# Reshaping a nanobody against a bacterial response regulatory domain

Our target was a bacterial response regulatory domain-containing protein.

Target sequence: MPKVLLVEDDEMLHGMYTQKFKTQGYEVVSAYNGADGIKLAEAEHPDVILLDVIMPKMDGFVALKKLRKGSTTAKIPVILLTNLGQEEDVRKGRELGADDYFIKANHTPTEVVEKVKALLNK

Starting nanobody, numbered sequentially along the chain: EVKLVESGGGLVQPGGSLRLSCAASGRGYRIFPMGWYRQTPGKQRDLVAGILDPKYTNYGDSVKGRFTISRDNTKNTVYLQMNSLKPEDTAVYYCAAIAFSYESGKLYKYWGQGTQVTVSS

Predicted complex (target, then binder):
């Protein structure tokens, strides 16, 4: 059973993604901030990380950078969930090592699950 | 800025029903999910219900089966139908929305002023 680490501080969005992933046969590990996300990535060894870019205290770019430096987390696929599609932010995410990049406002939870399946060949 | 205007609160007897509504407006924003939270004095706001579209809703455990959230995207208006109300449902209910600013390119969370719901015999 594939394991998704969802790092998203908003309870409404978090619940919606969690519900959709669970109904599609995923185990979901939940983090509500970047620091907990990094700790859970190390402890739970998820198959993919969905990482919100805009979060209080530690934004997703900072969290991604830290994940890429961790010996046990550096290779875990990371999909950034972004609030905009400006090319500068997409480029920044790619330069920091994100495997893919979603504009949250343009995608339903179903579409996000489909992108994760494609990344994991499921 | 996004403005959220709630209506529909009031006093109702146990077992009764209320329907809350919340209209969102804001030039230069795209409204994403909307929802309702509630708060009793001295406690944190708890998620009651959220909606992105009719297929993507979530509910707090204590309200499942009794409350139904719905949304009219043409008006950016969310509704909360509250049935079988209990004294424990007494709280200030806050509308919330996550909105994308085209100017800043960021998502922001907005709150209404709140509407009182009181369930009392």
């Amino acid at each position: 059973m594939p394991k998704v680490l969802l790092v998203e501080d908003d309870e409404m969005l978090h619940g919606m993604y969690t519900q959709k992933f669970k109904t599609q046969g995923y185990e979901v590990v939940s983090a509500y901030n970047g620091a907990d996300g990094i700790k859970l990535a190390e402890a739970e060894h998820p198959d993919v990380i969905l990482l919100d870019v805009i979060m209080p205290k530690m934004d997703g770019f900072v969290a991604l950078k830290k994940l890429r430096k961790g010996s046990t987390t550096a290779k875990i696929p990371v999909i950034l969930l972004t609030n905009l599609g400006q090319e500068e932010d997409v480029r920044k995410g790619r330069e920091l090592g994100a495997d893919d990049y979603f504009i949250k406002a343009n995608h339903t939870p179903t579409e996000v699950v489909e992108k994760v399946k494609a990344l994991l060949n499921k | 800025e996004v403005k959220l205007v709630e209506s529909g609160g009031g006093l109702v007897q146990p077992g009764g029903s209320l329907r809350l509504s919340c209209a969102a407006s804001g030039r230069g924003y795209r409204i994403f999910p909307m929802g309702w939270y509630r708060q009793t004095p001295g406690k944190q706001r708890d998620l009651v219900a959220g909606i992105l579209d009719p297929k993507y809703t979530n509910y707090g455990d204590s309200v499942k089966g009794r409350f139904t959230i719905s949304r009219d995207n043409t008006k950016n208006t969310v509704y909360l139908q509250m049935n079988s109300l209990k004294p424990e449902d007494t709280a200030v209910y806050y509308c919330a929305a996550i909105a994308f600013s085209y100017e800043s390119g960021k998502l922001y969370k907005y709150w209404g002023q709140g509407t009182q719901v009181t369930v009392s015999s």

Every structure and binding effect here came from computation, and none from measurement.

## G50R

We began in CDR2, where arginine replaced the binder's G50, a residue that only grazed target M12 and M16. The predicted binding outlook was strongly negative. No reliable pose emerged, but arginine was plausibly too large and too charged for a spot beside those methionines. The starting sequence remained our working design.

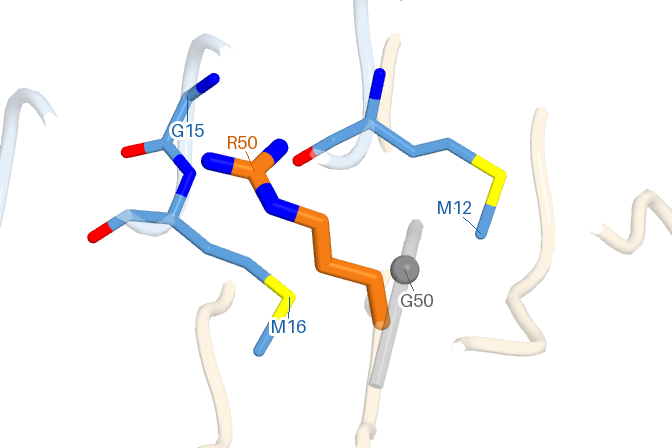
G50R near target M12, G15 and M16, with the old residue in gray, the new in orange and the target's residues in blue. Throughout, dashed lines are the polar contacts of just the one model drawn; some don't hold up in repeat predictions, and the text doesn't count them.

## G35F + I51L + L107Q

Binder G35 in CDR1 brushed target M12, I51 in CDR2 brushed M16, and L107 in CDR3 rested against N83 and K104. With all three replaced, affinity was expected to fall. The complex could not be modelled with confidence. Added bulk at 35 or lost hydrophobic packing at 107 might have been responsible, though we could not separate the replacements.

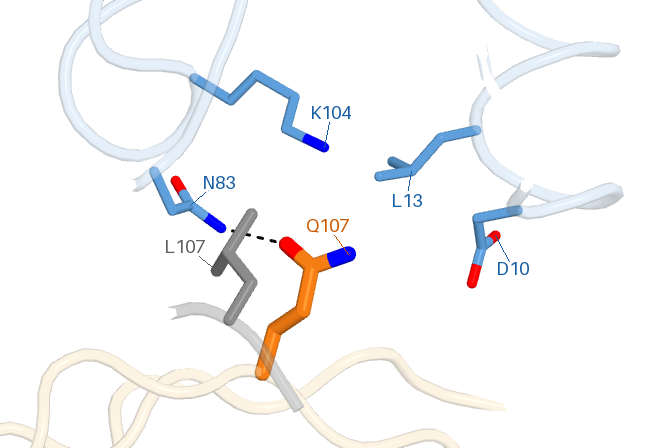
L107Q among target D10, L13, N83 and K104.

## R30K + L52I

In CDR1, binder R30 lay against target A105 and hydrogen-bonded to its backbone, while L52 in CDR2 touched target M16 and P109. With R30K + L52I, the binder was predicted to bind much as before. K30 kept the hydrogen bond, though not the packing, and I52 kept both partners. Similar chemistry apparently did a similar job, and the working design stayed as it was.

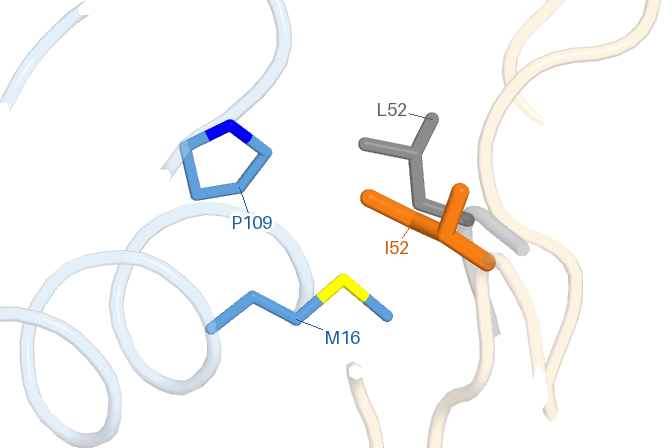
L52I beside target M16 and P109.

## G35V + D53Q + L107N

Here binder G35 had skimmed target M12, D53 in CDR2 had no lasting partner, and L107 had leaned on target N83 and K104. For this variant, computed binding deteriorated, and no dependable pose was found. As before, a larger residue at 35 came with a polar one at 107, so both remained suspects.

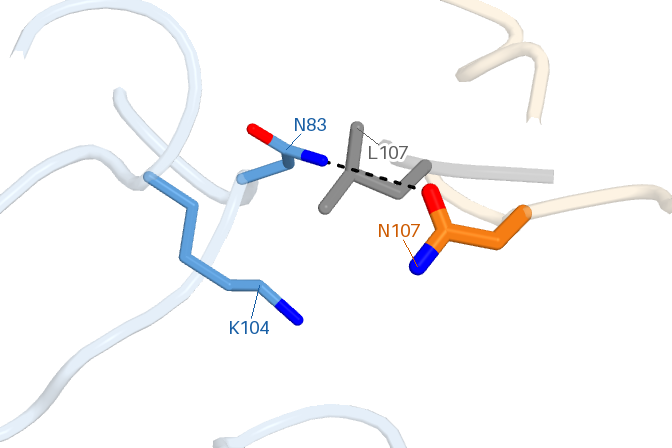
L107N beside target N83 and K104.

## P33A + N58V + G105Q

This variant altered every CDR. Binder P33 had packed against target L13 and M16, N58 had touched G15, and the backbone of G105 had hydrogen-bonded to N83. The mutant was predicted to bind far more avidly than the working design, and took its place.

V58 now reached target M16 as well as G15. A33 only grazed target M12, L13 and M16, and Q105 gave up the hydrogen bond for light contact with N83, L84 and G85. Elsewhere, the backbone of binder T57 bonded to target Q19, Y56 packed against T110, and L107 reached A105. Valine may have suited the nonpolar helix surface, and removing proline may have let the loops resettle, but the credit belonged to the set.

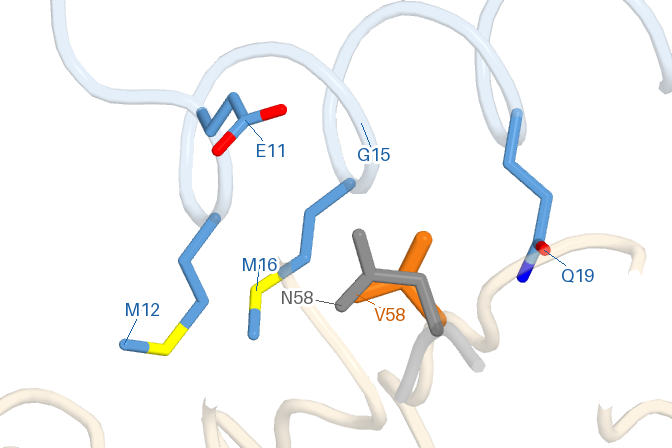
N58V with target E11, M12, G15, M16 and Q19.

## G50Y + V58L + L107Y

Binder G50 sat at the fringe of target M12 and M16, V58 covered G15 and M16, and L107 met N83 and A105. With all three enlarged, the computed outlook was sharply negative. There was no trustworthy pose to inspect, although crowding at 50 would have fitted the arginine result too.

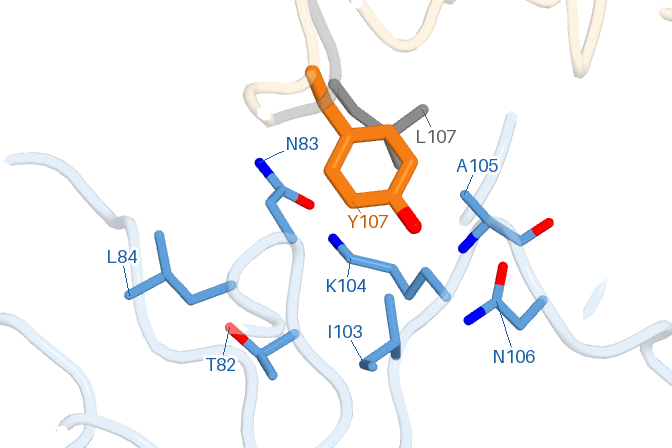
L107Y, laid onto the earlier design's pose, with target N83, L84, K104, A105 and their neighbors.

## S104Y + K106R

In CDR3, binder S104 had only fleeting contact with target Q86, and K106 rested on L84. Carrying S104Y + K106R, the binder was expected to gain affinity, and this became the working design.

Y104 hydrogen-bonded to target Q86 through its backbone, and R106 stayed on L84, while binder Y56 lost its packing against T110. Since the new bond used the main chain, the pair may have helped by adjusting the loop's shape.

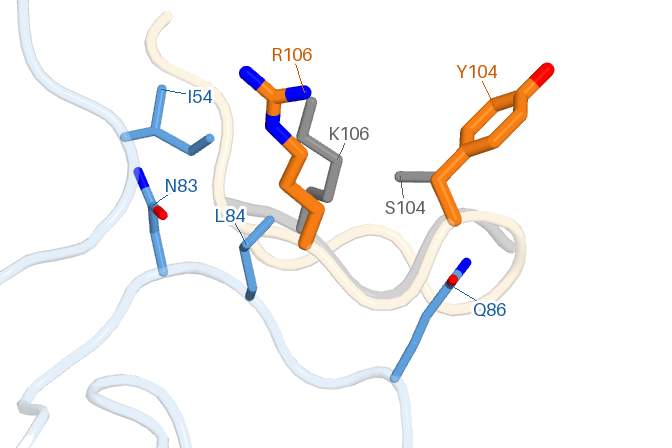
S104Y + K106R near target I54, N83, L84 and Q86.

## G35V + R106H + L107Y

Binder G35 still brushed target M12, and R106 lay on L84. L107 touched target N83, K104 and A105 and shared a main-chain hydrogen bond with N83. With these replacements, the binder was predicted to bind far less avidly. It could not be placed with confidence, so no contacts told us which replacement mattered.

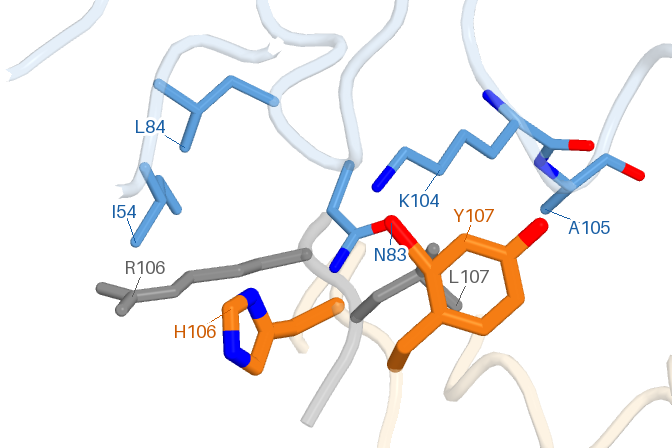
R106H + L107Y with target I54, N83, L84, K104 and A105.

## V58L + L107I

Binder V58 covered target G15 and M16, and L107 nestled among N83, K104 and A105. For V58L + L107I, modelled binding persisted essentially unchanged, and neither replacement was carried forward.

I107 preserved leucine's contacts, and L58 added target Q19. Binder Y56 traded its T108 packing and a T110 hydrogen bond for contacts with target M16 and Q19. Both sites seemed to accept a related aliphatic residue, with gains and losses perhaps cancelling.

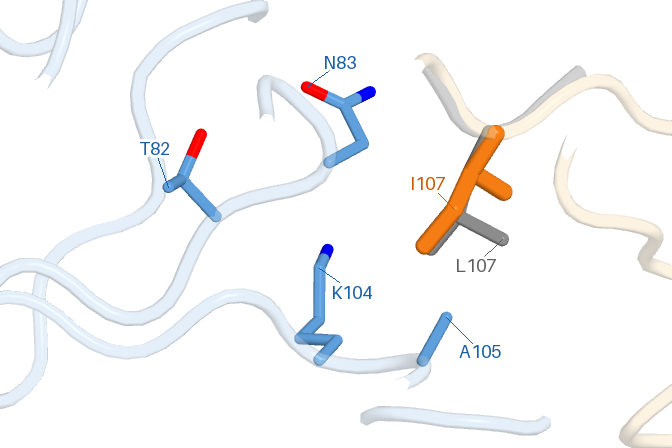
L107I among target T82, N83, K104 and A105.

## F100E

Glutamate replaced binder F100, a CDR3 residue lying against target A105. The predicted outlook was negative. E100 still touched A105, so no lost partner explained the drop. A carboxylate was presumably a poorer match than a phenyl ring for alanine's methyl group.

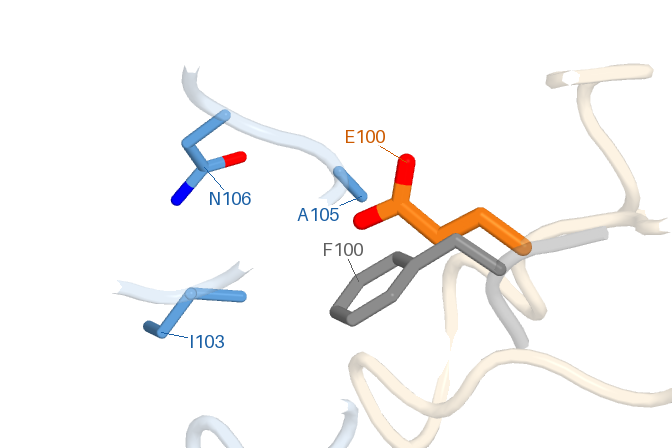
F100E near target I103, A105 and N106.

## L52N

Next, asparagine replaced binder L52, which bridged target M16 and P109. Affinity was expected to fall steeply. N52 kept M16 but let go of P109, and binder Y104 lost its bond to target Q86. Since isoleucine had been tolerated, the likely trouble was putting a polar amide against a hydrophobic patch.

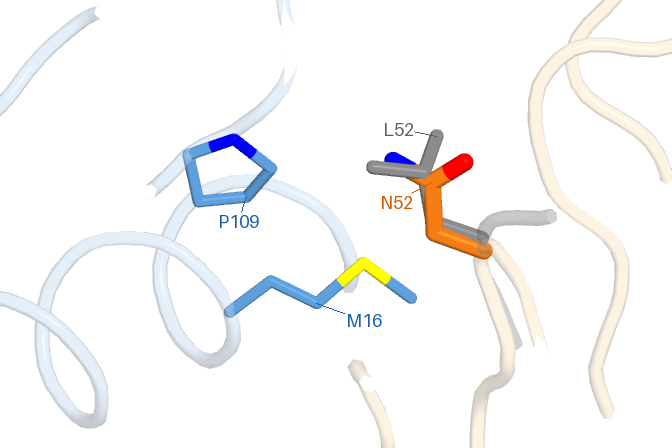
L52N beside target M16 and P109.

## Y104I + L107Y

The backbone of binder Y104 bonded to target Q86, while L107 bonded to N83 and packed against N83, K104 and A105. The double mutant was predicted to bind far less avidly than the working design.

I104 had no steady partner, and Y107 retained only packing with target N83 and A105. Binder R30 lost its bond to target A105, F100 its packing there, and Q105 its main-chain bond with G85. A bulky ring at 107 might have displaced CDR3, but that replacement was never tried alone.

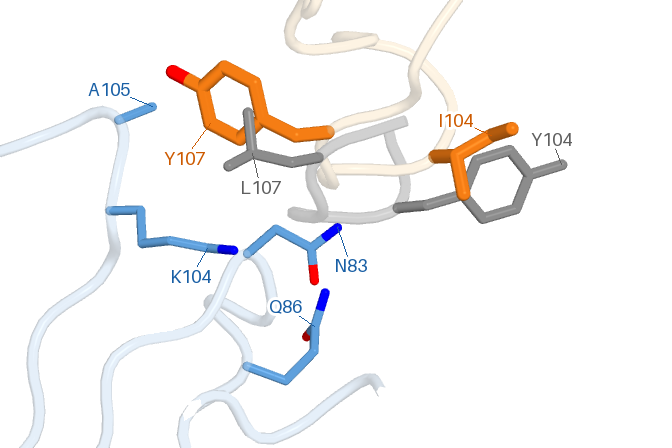
Y104I + L107Y with target N83, Q86, K104 and A105.

## L52M

This time methionine replaced binder L52, against target M16 and P109. With L52M, the binder was predicted to bind more avidly, and we had a new working design.

M52 kept the same partners, and the binder's framework Y37 gained a hydrogen bond to the backbone of target M12. The local contacts did not explain the gain, but a flexible, unbranched hydrophobic chain may have fitted better than leucine or isoleucine.

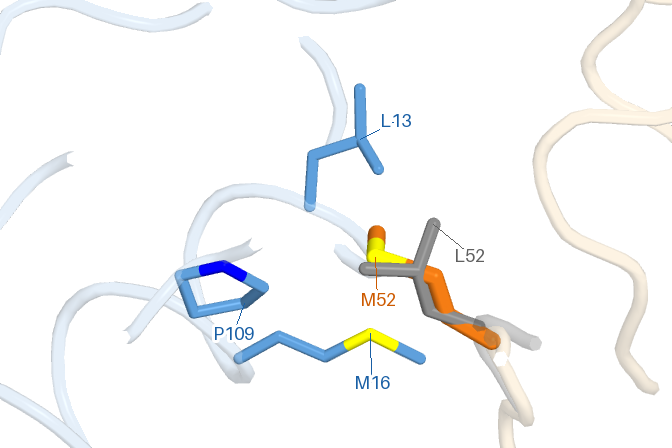
L52M among target L13, M16 and P109.

## K109V

Binder K109 in CDR3 formed a salt bridge with target D10. For the K109V variant, computed binding deteriorated severely. Valine scarcely reached D10, and binder Q105 lost its packing against target Q86. The simplest reading was that a short, neutral side chain could not stand in for the charge pair.

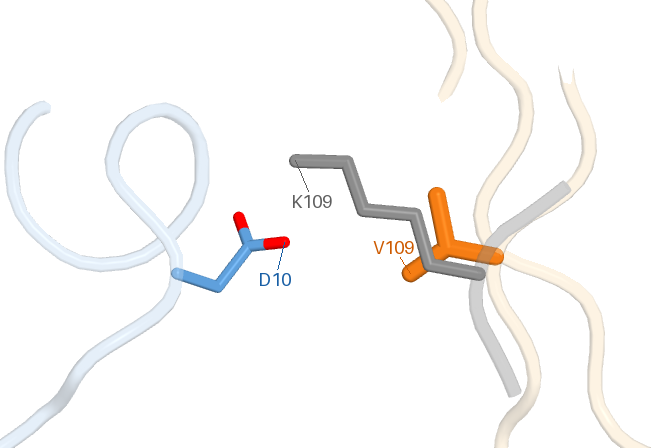
K109V opposite target D10.

## R106S

By now binder R106 lay across target I54 and L84. The R106S mutant was expected to bind less avidly than the working design. Serine merely skimmed target N83, L84 and G85, while binder Y37 lost its bond to M12 and Q105 its packing on Q86. Arginine, like lysine before it, probably contributed a long chain that could lie on nonpolar neighbors.

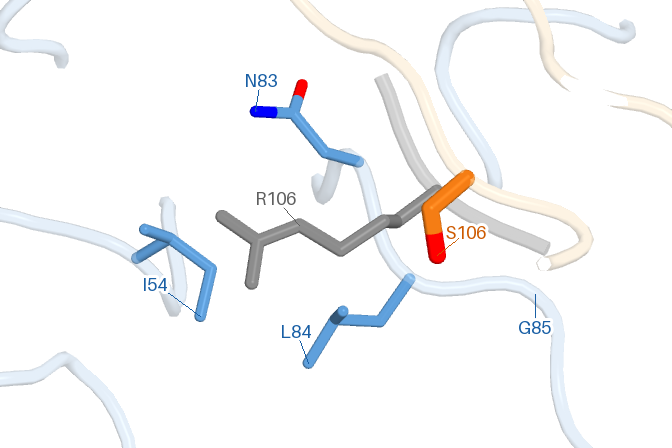
R106S near target I54, N83, L84 and G85.

## Y56R

In CDR2, binder Y56 rested on target T108 and P109 and hydrogen-bonded to T110. The modelled outlook for Y56R was strongly negative. Arginine kept the packing but not the bond. Binder Y37 also came away from target M12, and Q105 lost its packing on Q86. Tyrosine's rigid ring and hydroxyl may have helped seat the wider interface.

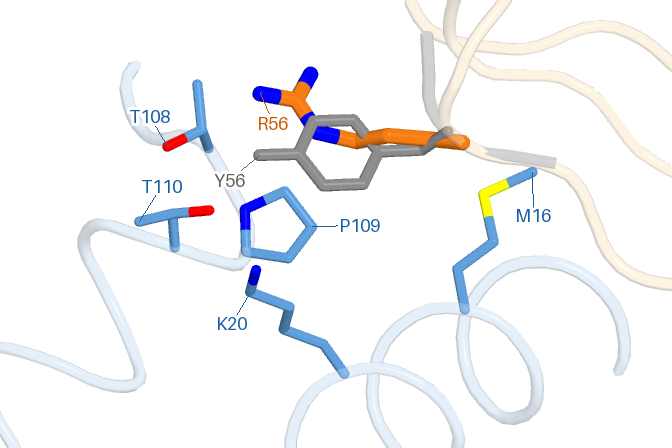
Y56R with target M16, K20, T108, P109 and T110.

## P33A + L52M + N58V + S104Y + G105Q + K106R

The best design carried these six replacements and was predicted to bind far better than the start, with a confidently modelled interface.

Final sequence: EVKLVESGGGLVQPGGSLRLSCAASGRGYRIFAMGWYRQTPGKQRDLVAGIMDPKYTVYGDSVKGRFTISRDNTKNTVYLQMNSLKPEDTAVYYCAAIAFSYEYQRLYKYWGQGTQVTVSS

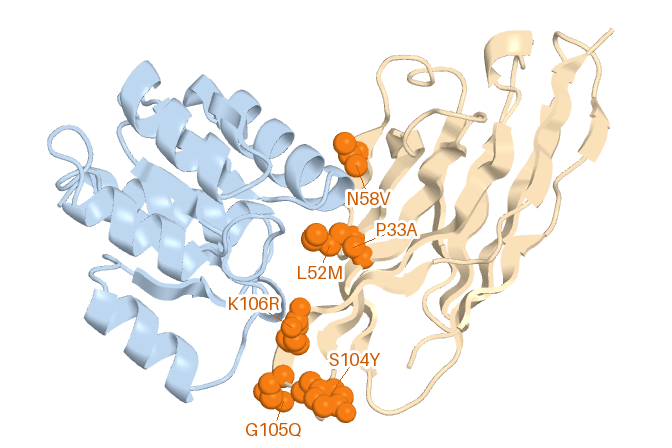
The whole final complex, with the target pale blue, the binder pale orange and side chains that differ from the start as orange spheres.

So what did this target want? The predictions favored hydrophobic cover for its M12, L13, G15, M16 and P109, supplied by binder F32, Y37, L47, M52, V58 and I98. Methionine did best of the residues tried at 52. Around that patch, they favored binder Y56 bonding to target T110, K109 pairing with D10, F100 resting on A105, and a long side chain at 106 across I54 and L84. An aliphatic residue suited binder position 107, and the CDR3 backbone bonded to target N83, G85 and Q86.

Single replacements argued against arginine at binder 50 or 56, a polar amide at 52, an acid at 100, and short side chains at 106 or 109. Less directly, the combined variants favored keeping glycine at 35 and avoiding amides or tyrosine at 107.